Student: The target is Killer protein: MIKSLKHKGLEEFFNSGSTRGIQAAHANKLRMQLAALDTATVIEDMNIPGYRLHPLKGDRKGLWSITVNGNWRVTFEFTDGNVYIVNYEDYH

The starting antibody Fv is: VH: QVQLVQSGAEVKKPGASVKVSCKASGYTSTGKEMHWVRQAPGQGLEWMGRINPFFGSIKYAPRLQDRVTMTRDTSTSTVYMELSSLRSEDTAVYYCARYSDTIHDDILVWGQGTTVTVSS VL: DVVMTQSPLSLPVTLGQPASISCKSSQSLLDPLGYIYLNWFQQRPGQSPRRLIYKGSNRASGVPDRFSGSGSGTDFTLKISRVEAEDVGVYYCMQDLGYPLTFGQGTRLEIK

Co-folded model of the target and the binder:
Amino acid sequence: MIKSLKHKGLEEFFNSGSTRGIQAAHANKLRMQLAALDTATVIEDMNIPGYRLHPLKGDRKGLWSITVNGNWRVTFEFTDGNVYIVNYEDYH
Amino acid sequence: QVQLVQSGAEVKKPGASVKVSCKASGYTSTGKEMHWVRQAPGQGLEWMGRINPFFGSIKYAPRLQDRVTMTRDTSTSTVYMELSSLRSEDTAVYYCARYSDTIHDDILVWGQGTTVTVSS
Amino acid sequence: DVVMTQSPLSLPVTLGQPASISCKSSQSLLDPLGYIYLNWFQQRPGQSPRRLIYKGSNRASGVPDRFSGSGSGTDFTLKISRVEAEDVGVYYCMQDLGYPLTFGQGTRLEIK
Repeated sequence: MIKSLKHKGLEEFFNSGSTRGIQAAHANKLRMQLAALDTATVIEDMNIPGYRLHPLKGDRKGLWSITVNGNWRVTFEFTDGNVYIVNYEDYH
Repeated sequence: QVQLVQSGAEVKKPGASVKVSCKASGYTSTGKEMHWVRQAPGQGLEWMGRINPFFGSIKYAPRLQDRVTMTRDTSTSTVYMELSSLRSEDTAVYYCARYSDTIHDDILVWGQGTTVTVSS
Repeated sequence: DVVMTQSPLSLPVTLGQPASISCKSSQSLLDPLGYIYLNWFQQRPGQSPRRLIYKGSNRASGVPDRFSGSGSGTDFTLKISRVEAEDVGVYYCMQDLGYPLTFGQGTRLEIK
């Protein structure tokens, strides 16, 4: 279950469906990714083709990443079936 | 200003199914999840599950997951809870509940309740 | 499943006196961001429940300031500073940290 989001635009999208704070071209993918995150019970549930699920390292250790598109990622912490601090980031 | 209106009382026989509706009004958003909670006569509250009407994501209580189905109709701002293979212990008041459309989620709105009686 | 245990289950109180209800969870309700996922509900006779307290200590909109929530980790308390006749009913704690969401058994508050 998604418990918290860091990115305010993504939070608005999750709470209301408004695309005002995200790229409209990403809306369908983000909708599917958020639905998957909200229903996942183990991290392996996010190992979906095209998502490229992987753990982050170094000072971002404890976070996971999935690909929205080539430059854009959704990052999150996964603990005991809950998803925290969901962020929506450009790689740059 | 947010209201949840549930369908009317039902009397069912063991082995039947019941489908309870919950219609939301006064909302500007459909993104908030709807919960279902029941209360047997003289008993406490039992969470049955929830549905996010925008994303379609669902979580059922494990004790009920093989008998409960939750669905939505976003065009009418209505969610449904169906409980199958009814037993006498399913006699209860069934509530829907959701957060208001505030950013802080500080108000939880409850429907008026739907009495389901299971008797032979 | 997180077990929620309330005490007392029955609470007779004199009008104008304070009341206190305890709730204990079988595991910590603290998330990685420091939020506490503990709620208090009031159910007056013949009515739907309403939320009094969310996230451990925050009063819901429209709830009188005589209601307060406190606690840490696994031990939580609902206090009513001065009980009024309208406070009669059953009080439930509930955790919303993890699924399934779980309620305490309820505490019946009565005026003696």

Where do they meet?

Tutor: Every structure and binding call here comes from prediction rather than measurement. H: and L: mark the binder's heavy and light chains, each numbered sequentially, and unprefixed residues are the target's. The heavy chain meets helical stretches around Phe14 and Asp38, while the light chain covers Met1, Lys3 and strand residues Asn82 and Tyr84.

Student: Is L:L97Y + L:G98R a stronger binder than the start?

Tutor: Yes, predicted to be far stronger, so it becomes the incumbent, the design we build on. In CDR-L3, L:Tyr97 keeps leucine's backbone hydrogen bond to Asn82, loses that to Lys3, and hydrogen-bonds to Asp80. Where glycine only grazed Asn82, L:Arg98 forms a salt bridge with Asp80 and bonds to its backbone. A hydroxyl and a positive charge both suit this carboxylate, but this round cannot divide the credit.

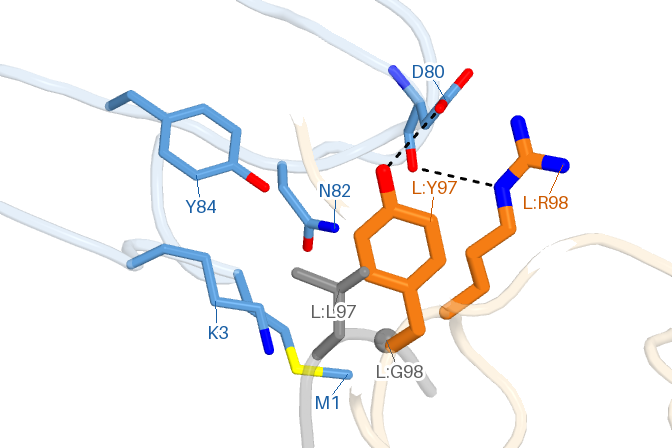
L:L97Y + L:G98R near Asp80 and Asn82, with old side chains gray, new ones orange and target residues blue. These views use one predicted model apiece and draw its polar contacts as dashes; the discussion ignores those that don't recur across predictions.

Student: What is the net effect of H:F54W + L:D31N?

Tutor: A large predicted loss. H:Phe54 has no steady contact beforehand, while L:Asp31 hydrogen-bonds to Tyr84. The variant cannot be placed reliably, so neither substitution can be singled out.

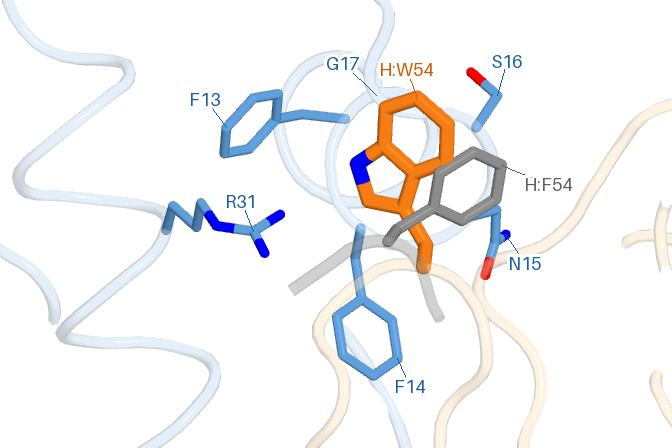
H:F54W near Phe13, Phe14, Gly17 and Arg31.

Student: Give me a call on L:Y97W + L:Y99R: keep, cut, or indifferent?

Tutor: Cut; predicted binding worsens greatly. The pair removes the hydroxyl facing Asp80 and the ring resting on Met1. Either might matter, but there is no trustworthy new pose to inspect.

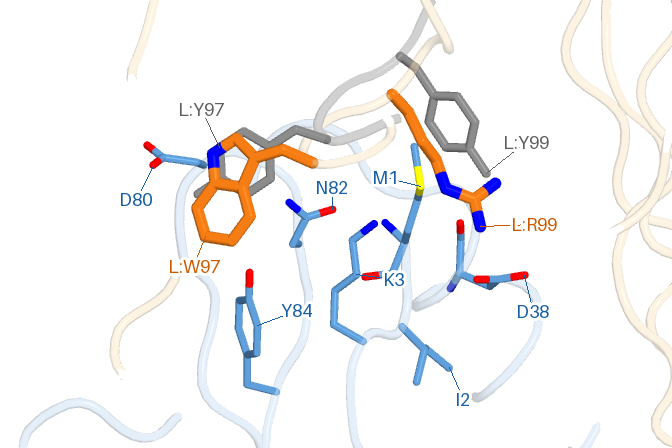
L:Y97W + L:Y99R laid onto the earlier pose, near Met1, Asp80 and Asn82.

Student: What happens to binding with L:Y97L?

Tutor: It is predicted to deteriorate sharply. Leucine keeps the backbone bond to Asn82 but gives up tyrosine's packing and hydrogen bond with Asp80. This incumbent apparently depends on them, even with L:Arg98 present.

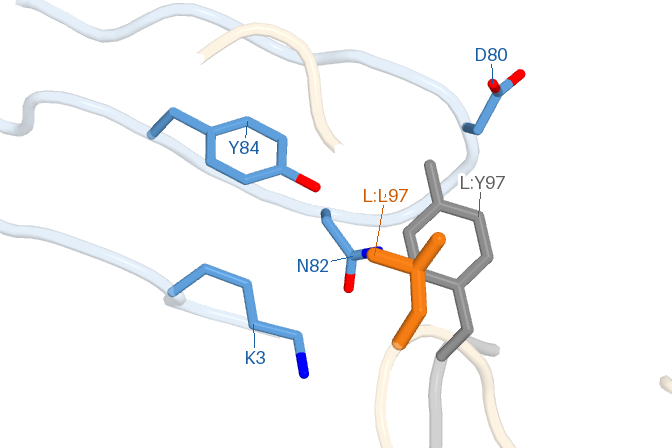
L:Y97L near Asp80 and Asn82.

Student: Which direction does binding move with H:F55L?

Tutor: Upward in the prediction, making a new incumbent. In CDR-H2, phenylalanine lay against Phe13, Phe14, Arg31 and Leu34. H:Leu55 leaves Phe13, keeps the rest and reaches Ala35 and Asp38, while H:Ser57 gains a hydrogen bond to Asp38. A smaller, branched hydrophobe may fit these helices better than a flat ring.

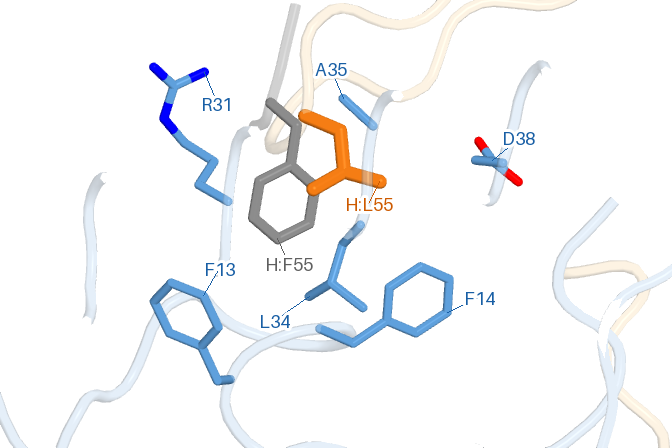
H:F55L among Phe14, Arg31, Leu34, Ala35 and Asp38.

Student: Is L:L33Y stronger than that incumbent?

Tutor: Yes, modelled as stronger, and it carries forward. Leucine at this CDR-L1 position touched Tyr84. L:Tyr33 retains that contact and also lies against Glu77, hydrogen-bonding to it. Its length and hydroxyl plausibly suit an acid beside an aromatic ring.

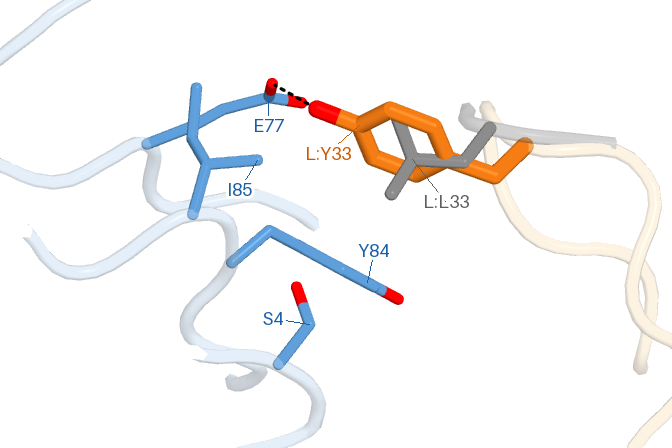
L:L33Y near Glu77 and Tyr84.

Student: What is the net effect of H:S29F + L:Y97L?

Tutor: No net effect is predicted, so the incumbent stays. H:Phe29 loses serine's bond to the Asn15 backbone, and L:Leu97 lets go of Asp80. New heavy-chain contacts with Met1, Asp38 and Thr39 may compensate.

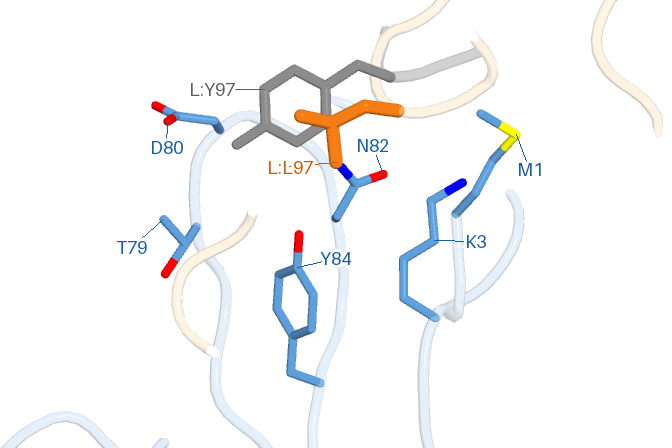
L:Y97L near Thr79, Asp80 and Asn82.

Student: Keep, cut, or indifferent on H:I58T?

Tutor: Cut; computed binding worsens. Either CDR-H2 residue only brushes Thr39, so direct contacts don't explain it. Hydrogen bonds to Ser16, Asp38 and Tyr84 disappear elsewhere, suggesting that isoleucine helps indirectly, perhaps by supporting its loop.

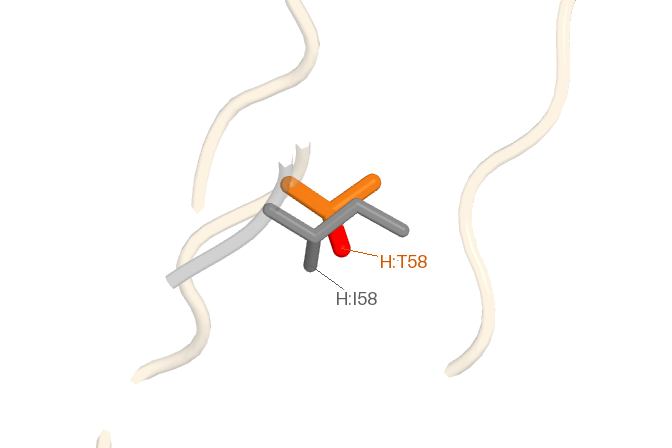
H:I58T, with no target residue close enough to draw.

Student: What happens when the binder carries H:D101T?

Tutor: Binding is expected to improve, and this becomes the incumbent. The CDR-H3 aspartate had no stable partner. H:Thr101 rests on Met1 and makes a backbone hydrogen bond to Lys3, which H:Ile103 now packs against too. A small, uncharged side chain with a methyl group probably settles beside methionine more easily.

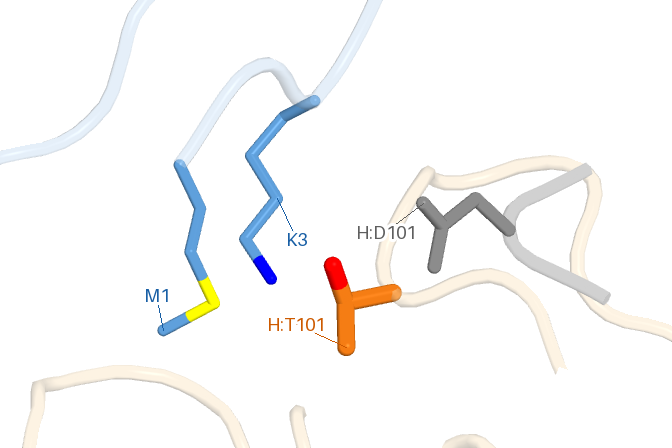
H:D101T near Met1 and Lys3.

Student: Which way does H:G31H move binding?

Tutor: Neither way in the prediction, so glycine stays. Its backbone bond from CDR-H1 to Asn15 gives way to histidine lying along Asn15, Ser16 and Gly17 and bonding to the Ser16 backbone. That looks like an even trade.

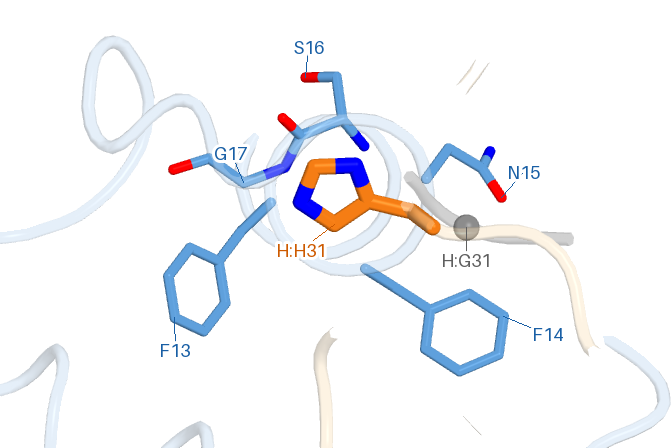
H:G31H near Asn15, Ser16 and Gly17.

Student: Is H:F54W + L:R98G stronger than the incumbent?

Tutor: No, predicted weaker. H:Trp54 keeps phenylalanine's contacts with Phe13, Gly17 and Arg31 and bonds to the Phe13 backbone, but leaves Phe14. L:Gly98 forfeits the Asp80 salt bridge. That is a plausible cause, though this round doesn't isolate it.

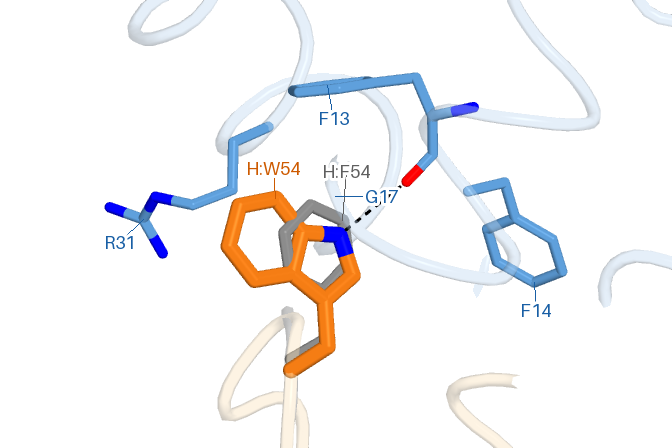
H:F54W near Phe13, Gly17 and Arg31.

Student: What is the net effect of L:Y99H?

Tutor: Essentially none in the prediction, and tyrosine stays. The smaller CDR-L3 ring scarcely reaches Met1, where tyrosine sat, but H:Arg50 gains contact there and may make up the difference.

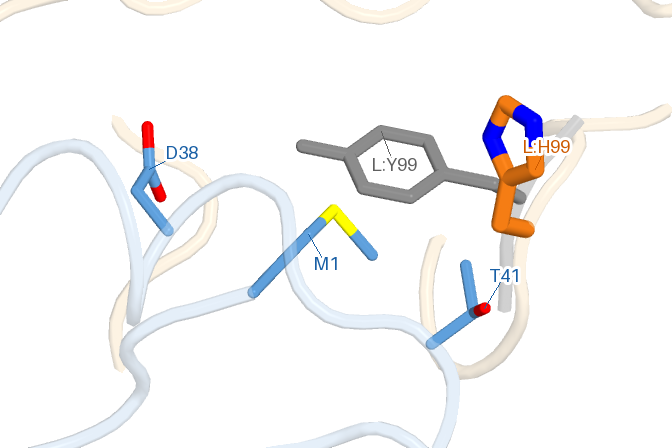
L:Y99H near Met1, Asp38 and Thr41.

Student: Your call on H:T101N?

Tutor: Cut; modelled binding worsens. Asparagine keeps both the Met1 contact and the backbone bond to Lys3, so those don't explain it. Neighboring H:Thr102 loses touch with Phe14, hinting that branched threonine shapes the loop better than asparagine or aspartate.

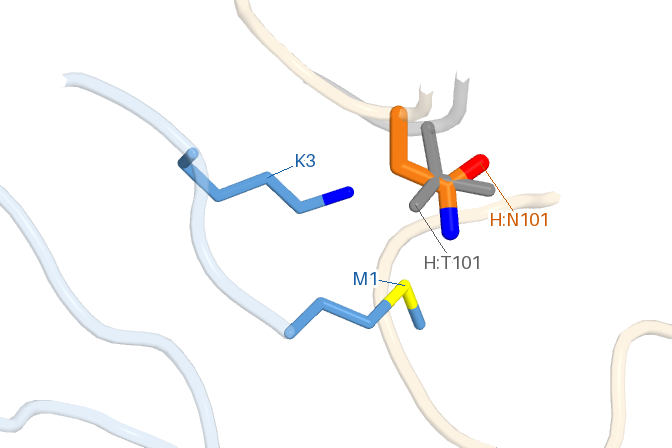
H:T101N near Met1 and Lys3.

Student: What happens with L:Y37W + L:Y97L?

Tutor: Binding is expected to stay level, and neither is adopted. In CDR-L1, tryptophan lies against Lys3 as tyrosine did. L:Leu97 again releases Asp80, and CDR-H3 loses some packing, while CDR-H2 gains possibly offsetting contacts with Met1 and Asp38.

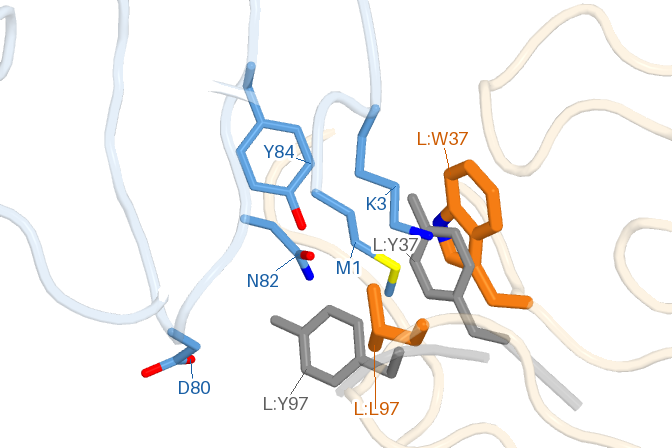
L:Y37W + L:Y97L near Lys3, Asp80 and Asn82.

Student: In which direction does H:F54I take binding?

Tutor: No directional change is predicted, so phenylalanine remains. Isoleucine touches Ser16 instead of Phe13, Phe14, Gly17 and Arg31. The ring seems less important than its broad contact suggests.

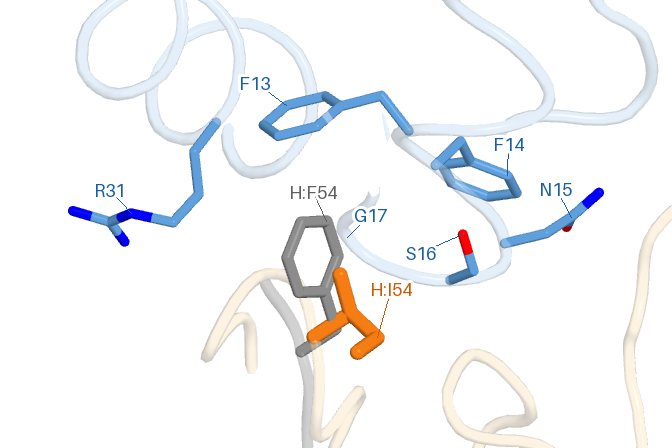
H:F54I near Phe13, Phe14, Ser16 and Arg31.

Student: Is L:D31V a stronger binder?

Tutor: No, predicted to be far weaker. The CDR-L1 aspartate sits against Tyr84 and hydrogen-bonds to it, whereas valine finds no lasting contact. The pose shifts, and H:Thr101 loses its bond to Lys3. Some level variants also lose the Tyr84 bond, so the cost may come from the wider disturbance of putting a hydrophobe here.

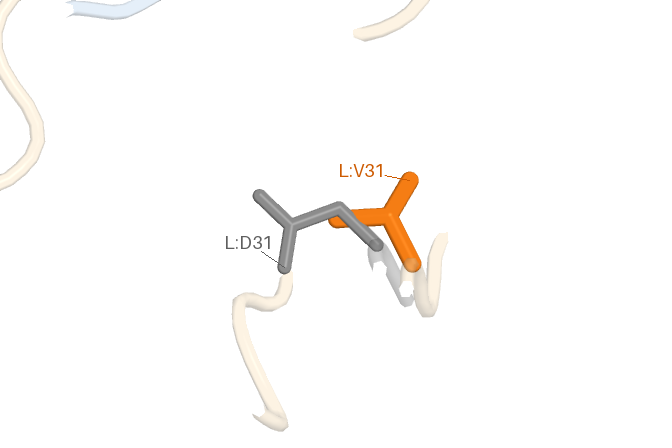
L:D31V with the old binder laid onto the new pose and no target residue close enough to draw.

Student: What is the net effect of L:Y97L alone on this incumbent?

Tutor: No net effect is computed, and tyrosine stays. Leucine loses Asp80 and keeps the Asn82 backbone bond, just as when this substitution was so costly. With H:Leu55, L:Tyr33 and H:Thr101 present, the interface presumably has enough support elsewhere.

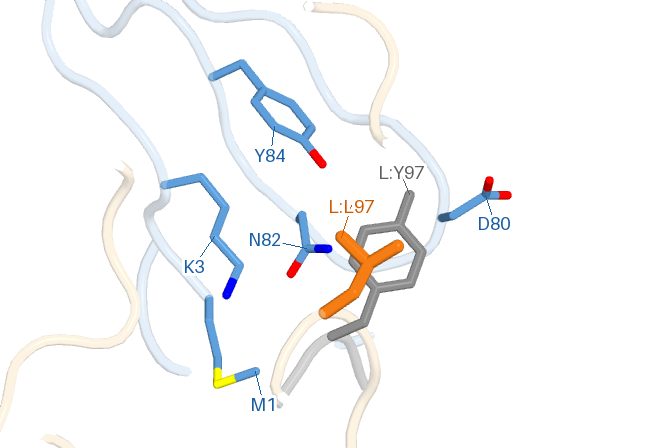
L:Y97L near Met1, Asp80 and Asn82.

Student: Keep, cut, or indifferent on H:G31L + H:H104R?

Tutor: Cut; predicted binding worsens. H:Leu31 loses glycine's backbone bond to Asn15 with no replacement. In CDR-H3, H:Arg104 only skims Glu11, as histidine did, forming no salt bridge. CDR-H2 also loses contacts with Asp38, and the blame cannot be divided.

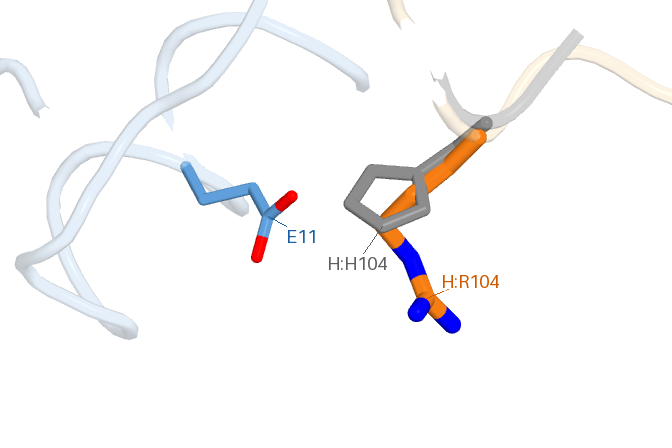
H:H104R near Glu11.

Student: Which design comes out best overall?

Tutor: The one carrying H:F55L + H:D101T + L:L33Y + L:L97Y + L:G98R, predicted to bind far better than the start, with a confidently modelled interface: VH: QVQLVQSGAEVKKPGASVKVSCKASGYTSTGKEMHWVRQAPGQGLEWMGRINPFLGSIKYAPRLQDRVTMTRDTSTSTVYMELSSLRSEDTAVYYCARYSTTIHDDILVWGQGTTVTVSS VL: DVVMTQSPLSLPVTLGQPASISCKSSQSLLDPYGYIYLNWFQQRPGQSPRRLIYKGSNRASGVPDRFSGSGSGTDFTLKISRVEAEDVGVYYCMQDYRYPLTFGQGTRLEIK

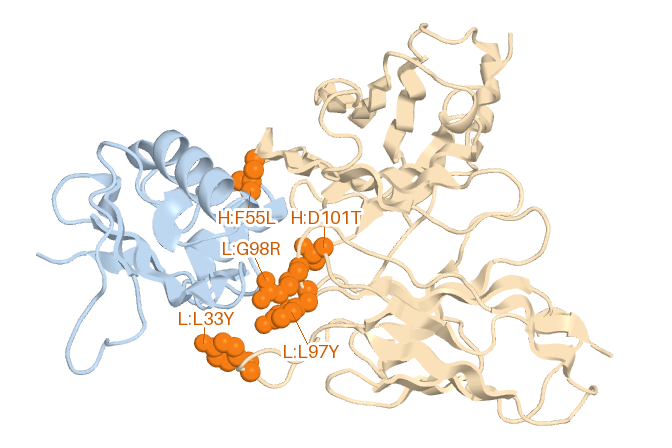
The whole final complex, target pale blue and binder pale orange, with side chains that differ from the start as orange spheres.

Student: So what does this target want from a binder?

Tutor: The predictions favor hydrogen-bond donors and positive charges facing its acids: L:Tyr33 at Glu77, L:Tyr97 and L:Arg98 at Asp80, and H:Arg50 and H:Ser57 at Asp38. Of these, only the tyrosines are tested alone, and L:Tyr97 becomes replaceable by leucine in the later incumbents. They also favor a compact hydrophobe, H:Leu55, against the helices, small branched H:Thr101 beside Met1 and Lys3, and polar L:Asp31 at Tyr84.

There is predicted room for H:His31, H:Ile54 or L:His99, without gain. The predictions argue against valine in place of L:Asp31, aspartate or asparagine in place of H:Thr101, and threonine in place of H:Ile58, even though that residue hardly meets the target.